Design review of an antibody Fv against a plasmid stabilization system protein from Hyphomicrobiales

Target sequence, possibly a single domain of the protein: MRHRITHRAERDLKDIYRHTFENFGHTQAEKYLRELDAVFELLGDYPSMGRLYEGRTHQFVHGKHIILYRMGLEEVVIGRIFHGAQRRSSP

Starting Fv: VH: EVTLKESGPALVKPTQTLTLTCTFSGFSLSTSRVSVGWIRQPPGKALEWLANIFDLDLKYYNPSLKNRLTISKDTSKNQVVLTMTNMDPVDTATYYCARIGGGYFEVWGQGTMVTVSS VL: DIQMTQSPSSLSASVGDRVTITCLASEDISNNLAWYQQKPGKAPKLLIYAASNLESGVPSRFSGSGSGTDYTLTISSLQPEDFATYYCQQYSGVPYTFGGGTKVEIK

A model of the two together, with the target as the first chain:
Amino acid sequence: MRHRITHRAERDLKDIYRHTFENFGHTQAEKYLRELDAVFELLGDYPSMGRLYEGRTHQFVHGKHIILYRMGLEEVVIGRIFHGAQRRSSP
Amino acid sequence: EVTLKESGPALVKPTQTLTLTCTFSGFSLSTSRVSVGWIRQPPGKALEWLANIFDLDLKYYNPSLKNRLTISKDTSKNQVVLTMTNMDPVDTATYYCARIGGGYFEVWGQGTMVTVSS
Amino acid sequence: DIQMTQSPSSLSASVGDRVTITCLASEDISNNLAWYQQKPGKAPKLLIYAASNLESGVPSRFSGSGSGTDYTLTISSLQPEDFATYYCQQYSGVPYTFGGGTKVEIK
């Protein structure tokens, strides 16, 4: 199954890159974004890995972030990426 | 056809580190998108998931064994390696490696029995 | 973690009987459920994935059903080679978890 990233999720990624760059530098920011890309490919290959969150939306935890996605007929749609501090108390 | 075979010590002393190797035949880790998990089964008891390693080197571990487990691929040897630290008699089990298919385990190795005792 | 409660823990049945094993998840797992057969001294063998999809090479007397939290493995006409322990497994969320197993004994 393929994956697609929404415009909102793209904005979330840019914010994550900026925050990581500002706190840990270019090398860590590039590494973490490559890891997130790999996670999106993983969710495309194994869409059942994420736990049901609300309605048809699933959540998957990677590092300190929660990835929200939906399973479509032929693709996984990455909708949001949050810092997990609040979401860890509400699975 | 893909086959998996576990190897490692049959006997480990408490506090020692266990290293288990899963070797593949009929498939190459360097050229294929294959994902591997480790599962254990204490004698007469249920199965317990330990760790998965996916394509692109993404790794996930059972939280109950957090910080004791390390999983890695050695593509040059066509192997996946699991390391488990601080072994205890309760860790006595048959250890399986398996190929992951869509979140479930589609092809299992024959298993290797590991006993932890003084 | 998603808890998997499997019942019964054991059963005895005769050749030809219809056998039903149930698996209850602590939350909706959206059909992300597999069933395994394990014979004594052997590795588990995948029977069913996605709650109802029969793995290639598995006899058609095996079937899976259910949705949400409630899932069932059925053997429509039990055969002597079906003596084994059966496990369900959820793959809806990490950590992946297994049921406690159902031991099927042939009378």
């Amino acid at each position: 199954m393929r994956h697609r990233i929404t415009h909102r999720a793209e904005r979330d990624l840019k914010d994550i890159y900026r925050h990581t760059f500002e706190n840990f530098g270019h090398t860590q920011a590039e590494k973490y974004l490559r890891e997130l890309d790999a996670v999106f490919e993983l969710l495309g290959d194994y869409p059942s890995m994420g736990r049901l969150y609300e309605g048809r939306t699933h959540q998957f935890v990677h590092g300190k972030h929660i990835i929200l996605y939906r399973m479509g007929l032929e693709e996984v749609v990455i909708g949001r990426i949050f810092h997990g501090a609040q979401r860890r108390s509400s699975p | 056809e893909v086959t998996l075979k576990e190897s490692g010590p049959a006997l480990v002393k408490p506090t020692q580190t266990l290293t288990l190797t899963c070797t593949f035949s009929g498939f190459s880790l360097s050229t294929s998108r294959v994902s591997v998990g480790w599962i254990r089964q204490p004698p007469g008891k249920a199965l317990e998931w330990l760790a998965n390693i996916f394509d692109l080197d993404l790794k996930y571990y059972n939280p109950s064994l957090k910080n004791r487990l390390t999983i890695s691929k050695d593509t040059s040897k066509n192997q996946v390696v699991l390391t488990m630290t601080n072994m205890d008699p309760v860790d006595t089990a048959t250890y399986y490696c398996a190929r992951i298919g869509g979140g479930y385990f589609e092809v299992w190795g024959q298993g290797t029995m590991v006993t932890v005792s003084s | 973690d998603i808890q998997m409660t499997q019942s019964p823990s054991s059963l005895s049945a005769s050749v030809g009987d219809r056998v039903t094993i149930t698996c209850l998840a602590s939350e909706d797992i959206s059909n992300n459920l597999a069933w395994y057969q394990q014979k004594p001294g052997k590795a588990p063998k995948l029977l069913i994935y996605a709650a109802s999809n029969l793995e290639s090479g598995v006899p058609s007397r095996f079937s899976g059903s259910g949705s949400g939290t409630d899932y069932t493995l059925t053997i429509s006409s039990l055969q002597p080679e079906d003596f084994a322990t059966y496990y369900c497994q959820q793959y809806s969320g990490v950590p992946y978890t297994f049921g406690g197993g159902t031991k099927v004994e042939i009378k």

The site on this plasmid stabilization protein ran from a helix bearing target A38, V39, E41, L42 and D45, through a loop containing Y46, S48, M49 and G50, to the strand residues R51, L52, F60 and H62. Numbering is sequential along each chain and follows no antibody scheme. All structures and effects on binding described here came from calculation, with nothing measured.

In the starting model, heavy F54, L56, L58 and Y60 in CDR-H2 covered a largely nonpolar patch around target L42, and heavy Y60 hydrogen-bonded to target H62. In CDR-H1, heavy R33 formed a salt bridge with target D45, and heavy S35 a hydrogen bond with target Y46. Light I2, E27 and S92 converged on target R51, while light N32 rested against target S48. This Fv was the first baseline, the running best on which each design was built and against which it was judged.

The first design combined heavy F54L with light Y96L and was predicted to bind much more weakly. Heavy F54 had lain against target L42, Y46 and M49, whereas light Y96 in CDR-L3 only grazed target M49. The variant could not be placed with confidence, so its contacts were unknown. Leucine may have covered the patch less well than an aromatic ring, but the effects of the two swaps could not be separated.

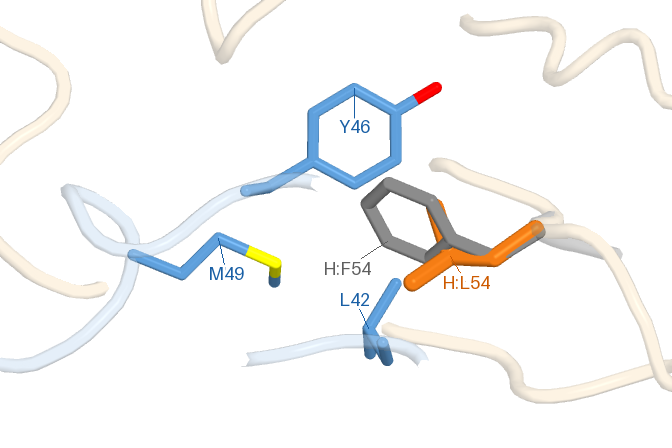
Heavy F54L is overlaid on the baseline pose, with the old side chain in gray, the new one in orange, and target L42, Y46 and M49 in blue. Only one of the repeated predictions is pictured each time, with dashes for its possible hydrogen bonds; the text follows the consensus of the predictions, so the two can differ.

Heavy Y60F, made alone, was strongly disfavored by the calculation. The tyrosine had contacted target L42 and F60 and hydrogen-bonded to target H62. Phenylalanine keeps the ring and lacks only the hydroxyl, which suggested that the hydrogen bond mattered, although no reliable pose emerged to confirm this.

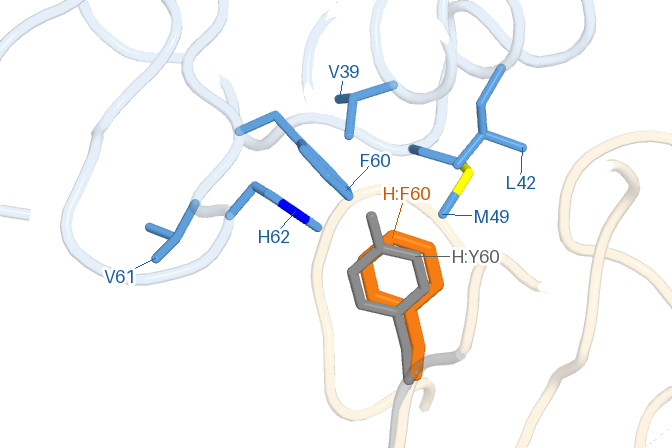
Heavy Y60F is overlaid on the baseline pose near target L42, F60 and H62.

Pairing heavy S35I with light N32R made the Fv far less likely to bind, by the model. Isoleucine has no hydroxyl to replace the one heavy S35 offered target Y46, and arginine put a long, charged side chain where light N32 in CDR-L1 had sat against target S48. Either could have been responsible, and the binding mode was left unresolved.

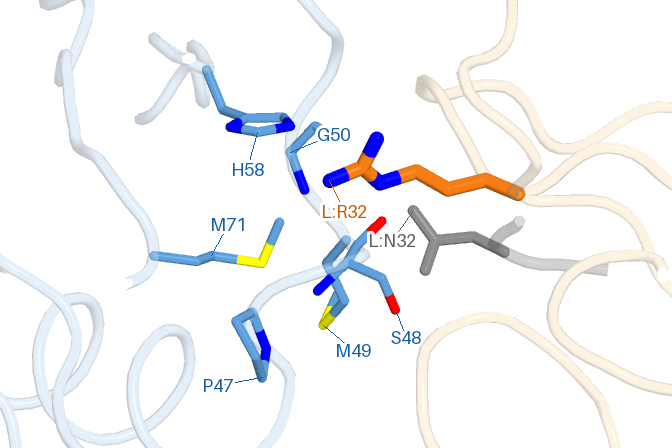
Light N32R is shown with target S48, M49, G50 and nearby residues.

Light Y91E was predicted to be highly deleterious. This CDR-L3 tyrosine had made only glancing contact with target S48 and M49, and the variant had no dependable pose, so the contacts did not explain the size of the loss. The ring may have supported the surrounding antibody loops in a way that glutamate could not.

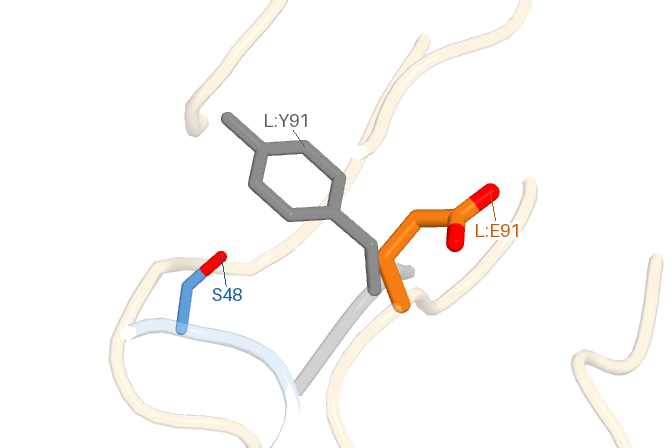
Light Y91E is shown beside target S48.

The next design carried light S30Y and light G93N, and the calculation disfavored it heavily. Light S30 in CDR-L1 had been just within reach of target L52 and H58, as had light G93 in CDR-L3 of target M49 and R51. Larger side chains may have crowded this edge, or the loop may have needed glycine's flexibility. The modelled complex was too uncertain to say.

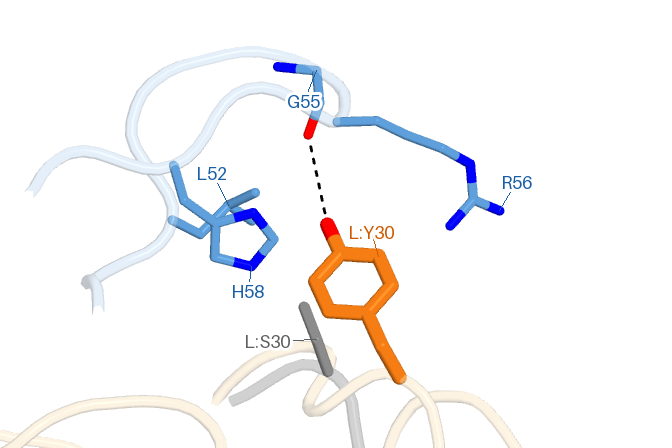
Light S30Y is shown with target L52, G55, R56 and H58.

With light Y91N, predicted binding was much weaker than the baseline's. No trustworthy pose showed what became of the marginal contacts with target S48 and M49. Since a neutral replacement fared poorly as well as an acidic one, loss of the tyrosine was a likelier cause than charge alone.

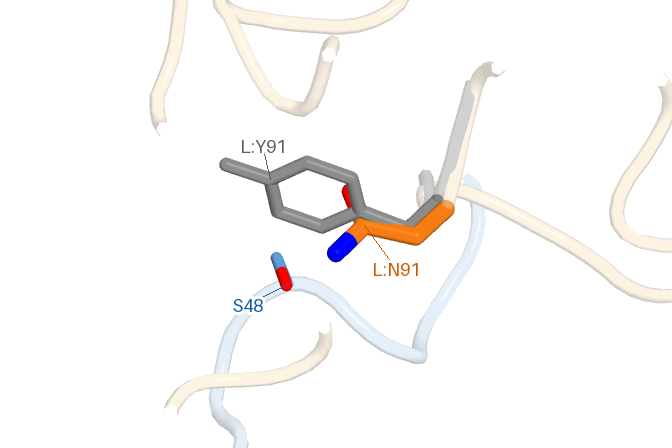
Light Y91N is superimposed on the baseline pose next to target S48.

Heavy F54Y together with heavy I100L was strongly favored by the calculation. Heavy Y54 stayed against target L42 but no longer leaned on target Y46 and M49, and heavy L100 in CDR-H3 only brushed target Y46, as the isoleucine had. Elsewhere, light S30 gained contact with target R51 and a hydrogen bond to the backbone of target L52, and light N32 gained one to the backbone of target M49. In exchange, heavy Y60 drew away from target L42, light N32 lost its packing against target S48, and light S92 lost its backbone hydrogen bond with target R51. The benefit may have come from a better seating of CDR-L1, but neither swap could be credited alone. Both were carried forward in the new baseline.

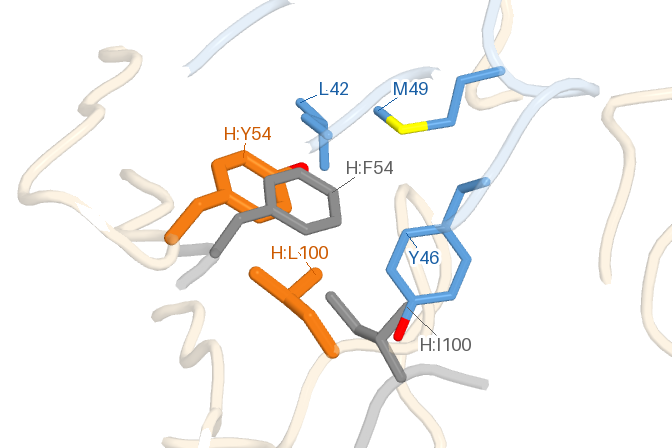
Heavy F54Y and heavy I100L are shown with target L42, Y46 and M49.

Adding heavy G101L and light N32Y was predicted to be very harmful. In the baseline, light N32 hydrogen-bonded to the backbone of target S48, M49 and G50, a job suited to a compact amide that can both donate and accept. Heavy G101 in CDR-H3 skimmed target Y46. The model found no convincing arrangement for the variant, perhaps because tyrosine could not reproduce those bonds or because leucine did not fit.

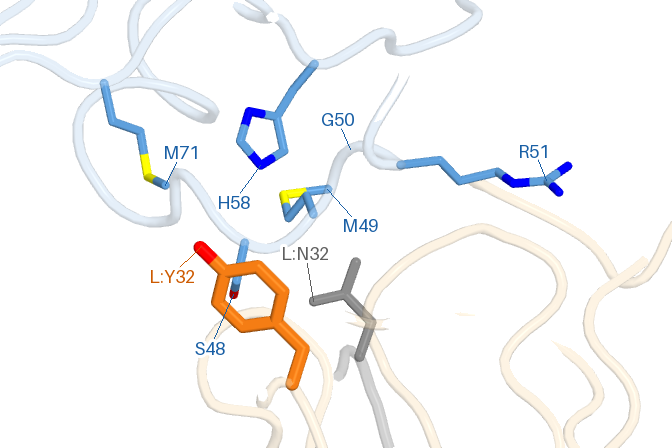
Light N32Y is shown among target S48, M49, G50 and R51.

A design with heavy Y54M and heavy G101Y was much less likely to bind, by the model. It replaced the ring on target L42 with a flexible chain and put a bulky ring where glycine had bordered target Y46. Its placement was uncertain, leaving poorer coverage of the patch and crowding at CDR-H3 both plausible.

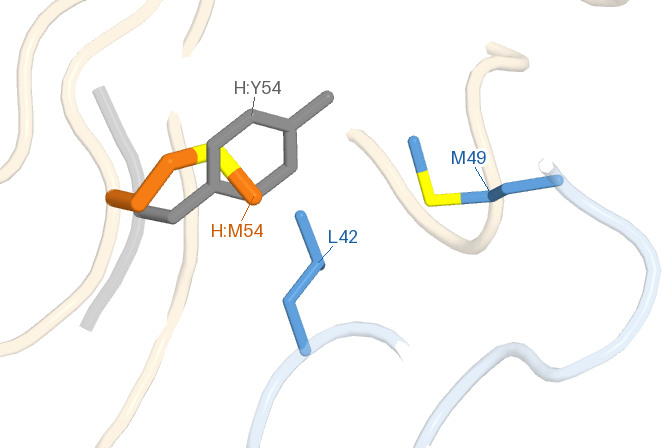
Heavy Y54M is laid over the baseline pose beside target L42 and M49.

The calculation strongly disfavored heavy G102T combined with light N32K. Heavy G102 in CDR-H3 had lain at the fringe of target Y46 and M49, where a branched residue might have strained the antibody loop. Lysine is longer than asparagine and its side chain only donates hydrogen bonds, so it probably matched the backbone of target S48 to G50 poorly. No credible pose was available to test either idea.

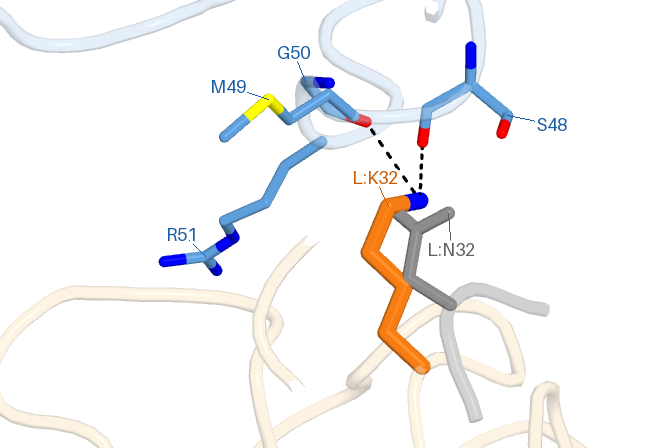
Light N32K is shown alongside target S48, M49, G50 and R51.

Heavy Y60F, tried again on the current baseline, was predicted to bind far more weakly. Here the tyrosine had rested on target F60 and H62 while hydrogen-bonding to the latter, and without its hydroxyl the Fv again could not be positioned reliably. The same result in two backgrounds strengthened the inference that this polar group helped anchor CDR-H2.

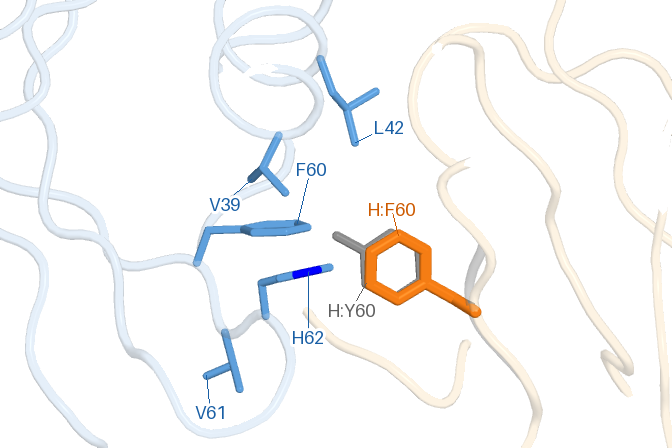
Heavy Y60F is superimposed on the baseline pose with target V39, L42, F60, V61 and H62.

Heavy R33K was predicted to be beneficial. Arginine had formed a salt bridge with target D45, whereas lysine bridged both target E41 and D45, a helical turn apart. Its compact charged tip appeared to fit better between the acids. The backbone of light D28 also gained a hydrogen bond to target R51. This swap joined heavy F54Y and I100L in the baseline.

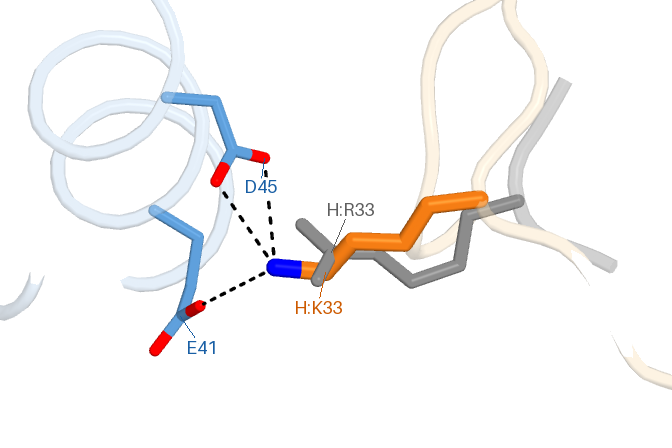
Heavy R33K is shown with target E41 and D45.

Light S30M with light N32W was predicted to be strongly deleterious. Light M30 lay against target L52 and H58, and light W32 against target S48 and M71, in place of the hydrogen bonds that serine and asparagine had made to the target backbone. The Fv shifted, bringing heavy Y54 onto target Y46 and M49 and letting heavy S35 bond to target Y46, while heavy L56 parted from target E41 and light D28 from target R51. The added nonpolar contact apparently did not repay the lost polar bonds.

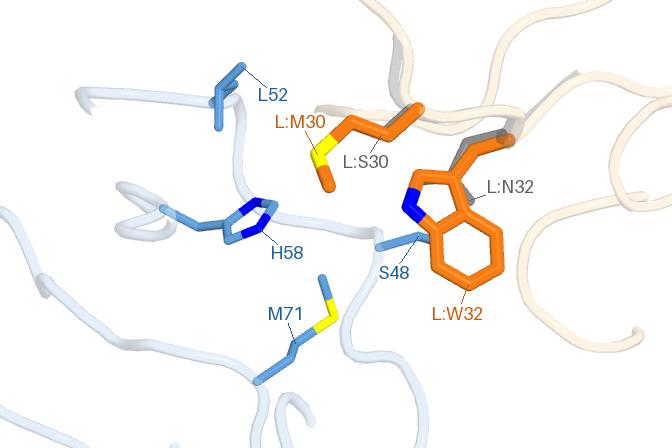
Light N32W and light S30M are shown with target S48, L52, H58 and M71, with the baseline Fv overlaid on the new pose.

Heavy G102K left the Fv far less likely to bind, by the model. Where glycine had scarcely reached target Y46 and M49, lysine hydrogen-bonded to the backbone of target D45 and, through its own backbone, to target S48. The pose moved, again setting heavy Y54 against target Y46 and M49 and bonding heavy S35 to target Y46. Heavy L56 lost its contact with target E41, heavy Y60 its packing against target H62, and light D28 its bond to target R51. Making room for a side chain here probably cost more across the interface than the new bonds returned.

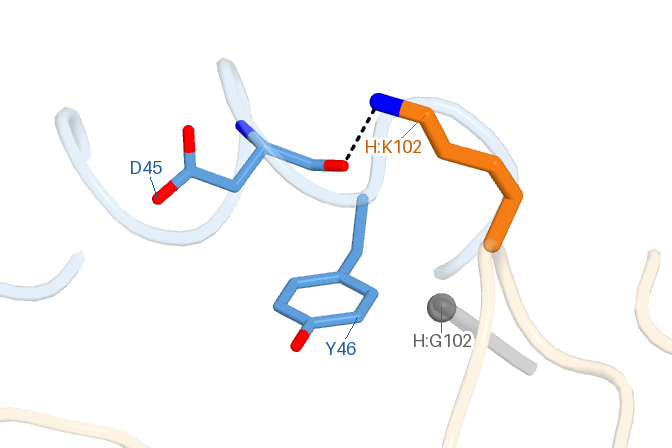
Heavy G102K is shown near target D45 and Y46, with the baseline Fv overlaid on the new pose.

Combining heavy Y54L with heavy G102W was predicted to be very harmful. The design removed the ring facing target L42 and put the largest side chain beside target Y46 and M49, and it yielded no well-defined complex. The result agreed with earlier losses at both positions, though it isolated neither swap.

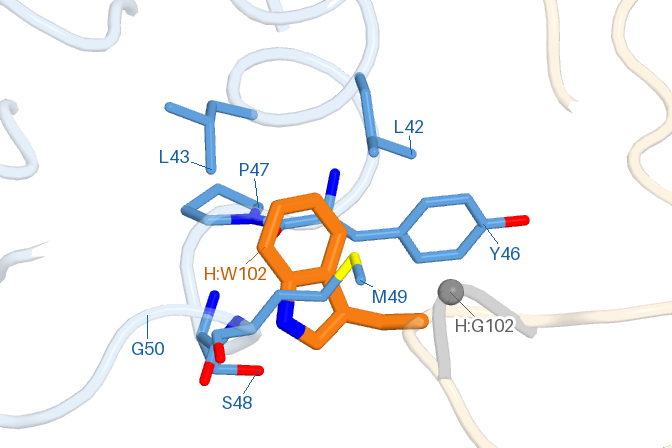
Heavy G102W is laid over the baseline pose near target L42, Y46, S48 and M49.

The best design overall carried heavy R33K, F54Y and I100L with an unchanged light chain. It was predicted to bind much more tightly than the starting Fv, although confidence in its modelled interface was only moderate.

Its sequence: VH: EVTLKESGPALVKPTQTLTLTCTFSGFSLSTSKVSVGWIRQPPGKALEWLANIYDLDLKYYNPSLKNRLTISKDTSKNQVVLTMTNMDPVDTATYYCARLGGGYFEVWGQGTMVTVSS VL: DIQMTQSPSSLSASVGDRVTITCLASEDISNNLAWYQQKPGKAPKLLIYAASNLESGVPSRFSGSGSGTDYTLTISSLQPEDFATYYCQQYSGVPYTFGGGTKVEIK

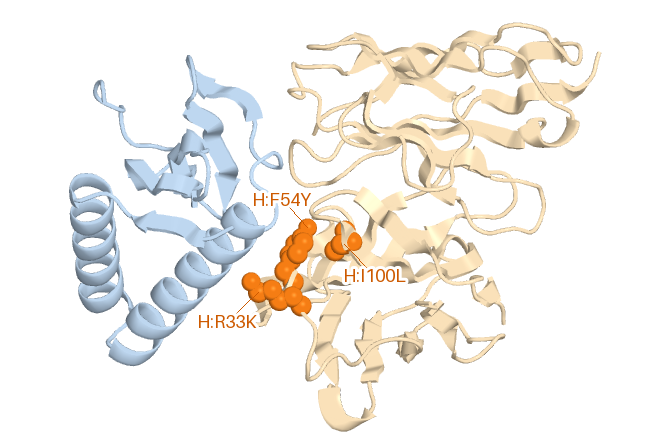
The whole final complex is shown with the target in pale blue, the Fv in pale orange and the side chains that differ from the start as orange spheres.

On the heavy chain, the predictions favored lysine at 33 to meet target E41 and D45, and tyrosine at 60 with its hydroxyl on target H62. They favored tyrosine at heavy 54 over target L42, though it was introduced only together with leucine at heavy 100. Heavy L56 and L58 supplied nonpolar cover for the target helix, and light E27, D28 and S92 engaged target R51, but none of these was varied. On the light chain, the preferred residues were small and polar, serine at 30 and asparagine at 32, bonding to the target backbone between S48 and L52.

The predictions argued most directly against removing the hydroxyl of heavy Y60, replacing light Y91 with a smaller polar residue, or putting lysine at heavy 102. Paired swaps also cautioned against losing the ring at heavy 54, replacing the glycines at heavy 101 and 102, or enlarging light 30 and 32. By the model, this target favored nonpolar cover on its helix, a positive charge beside its acids, and small residues along its loop.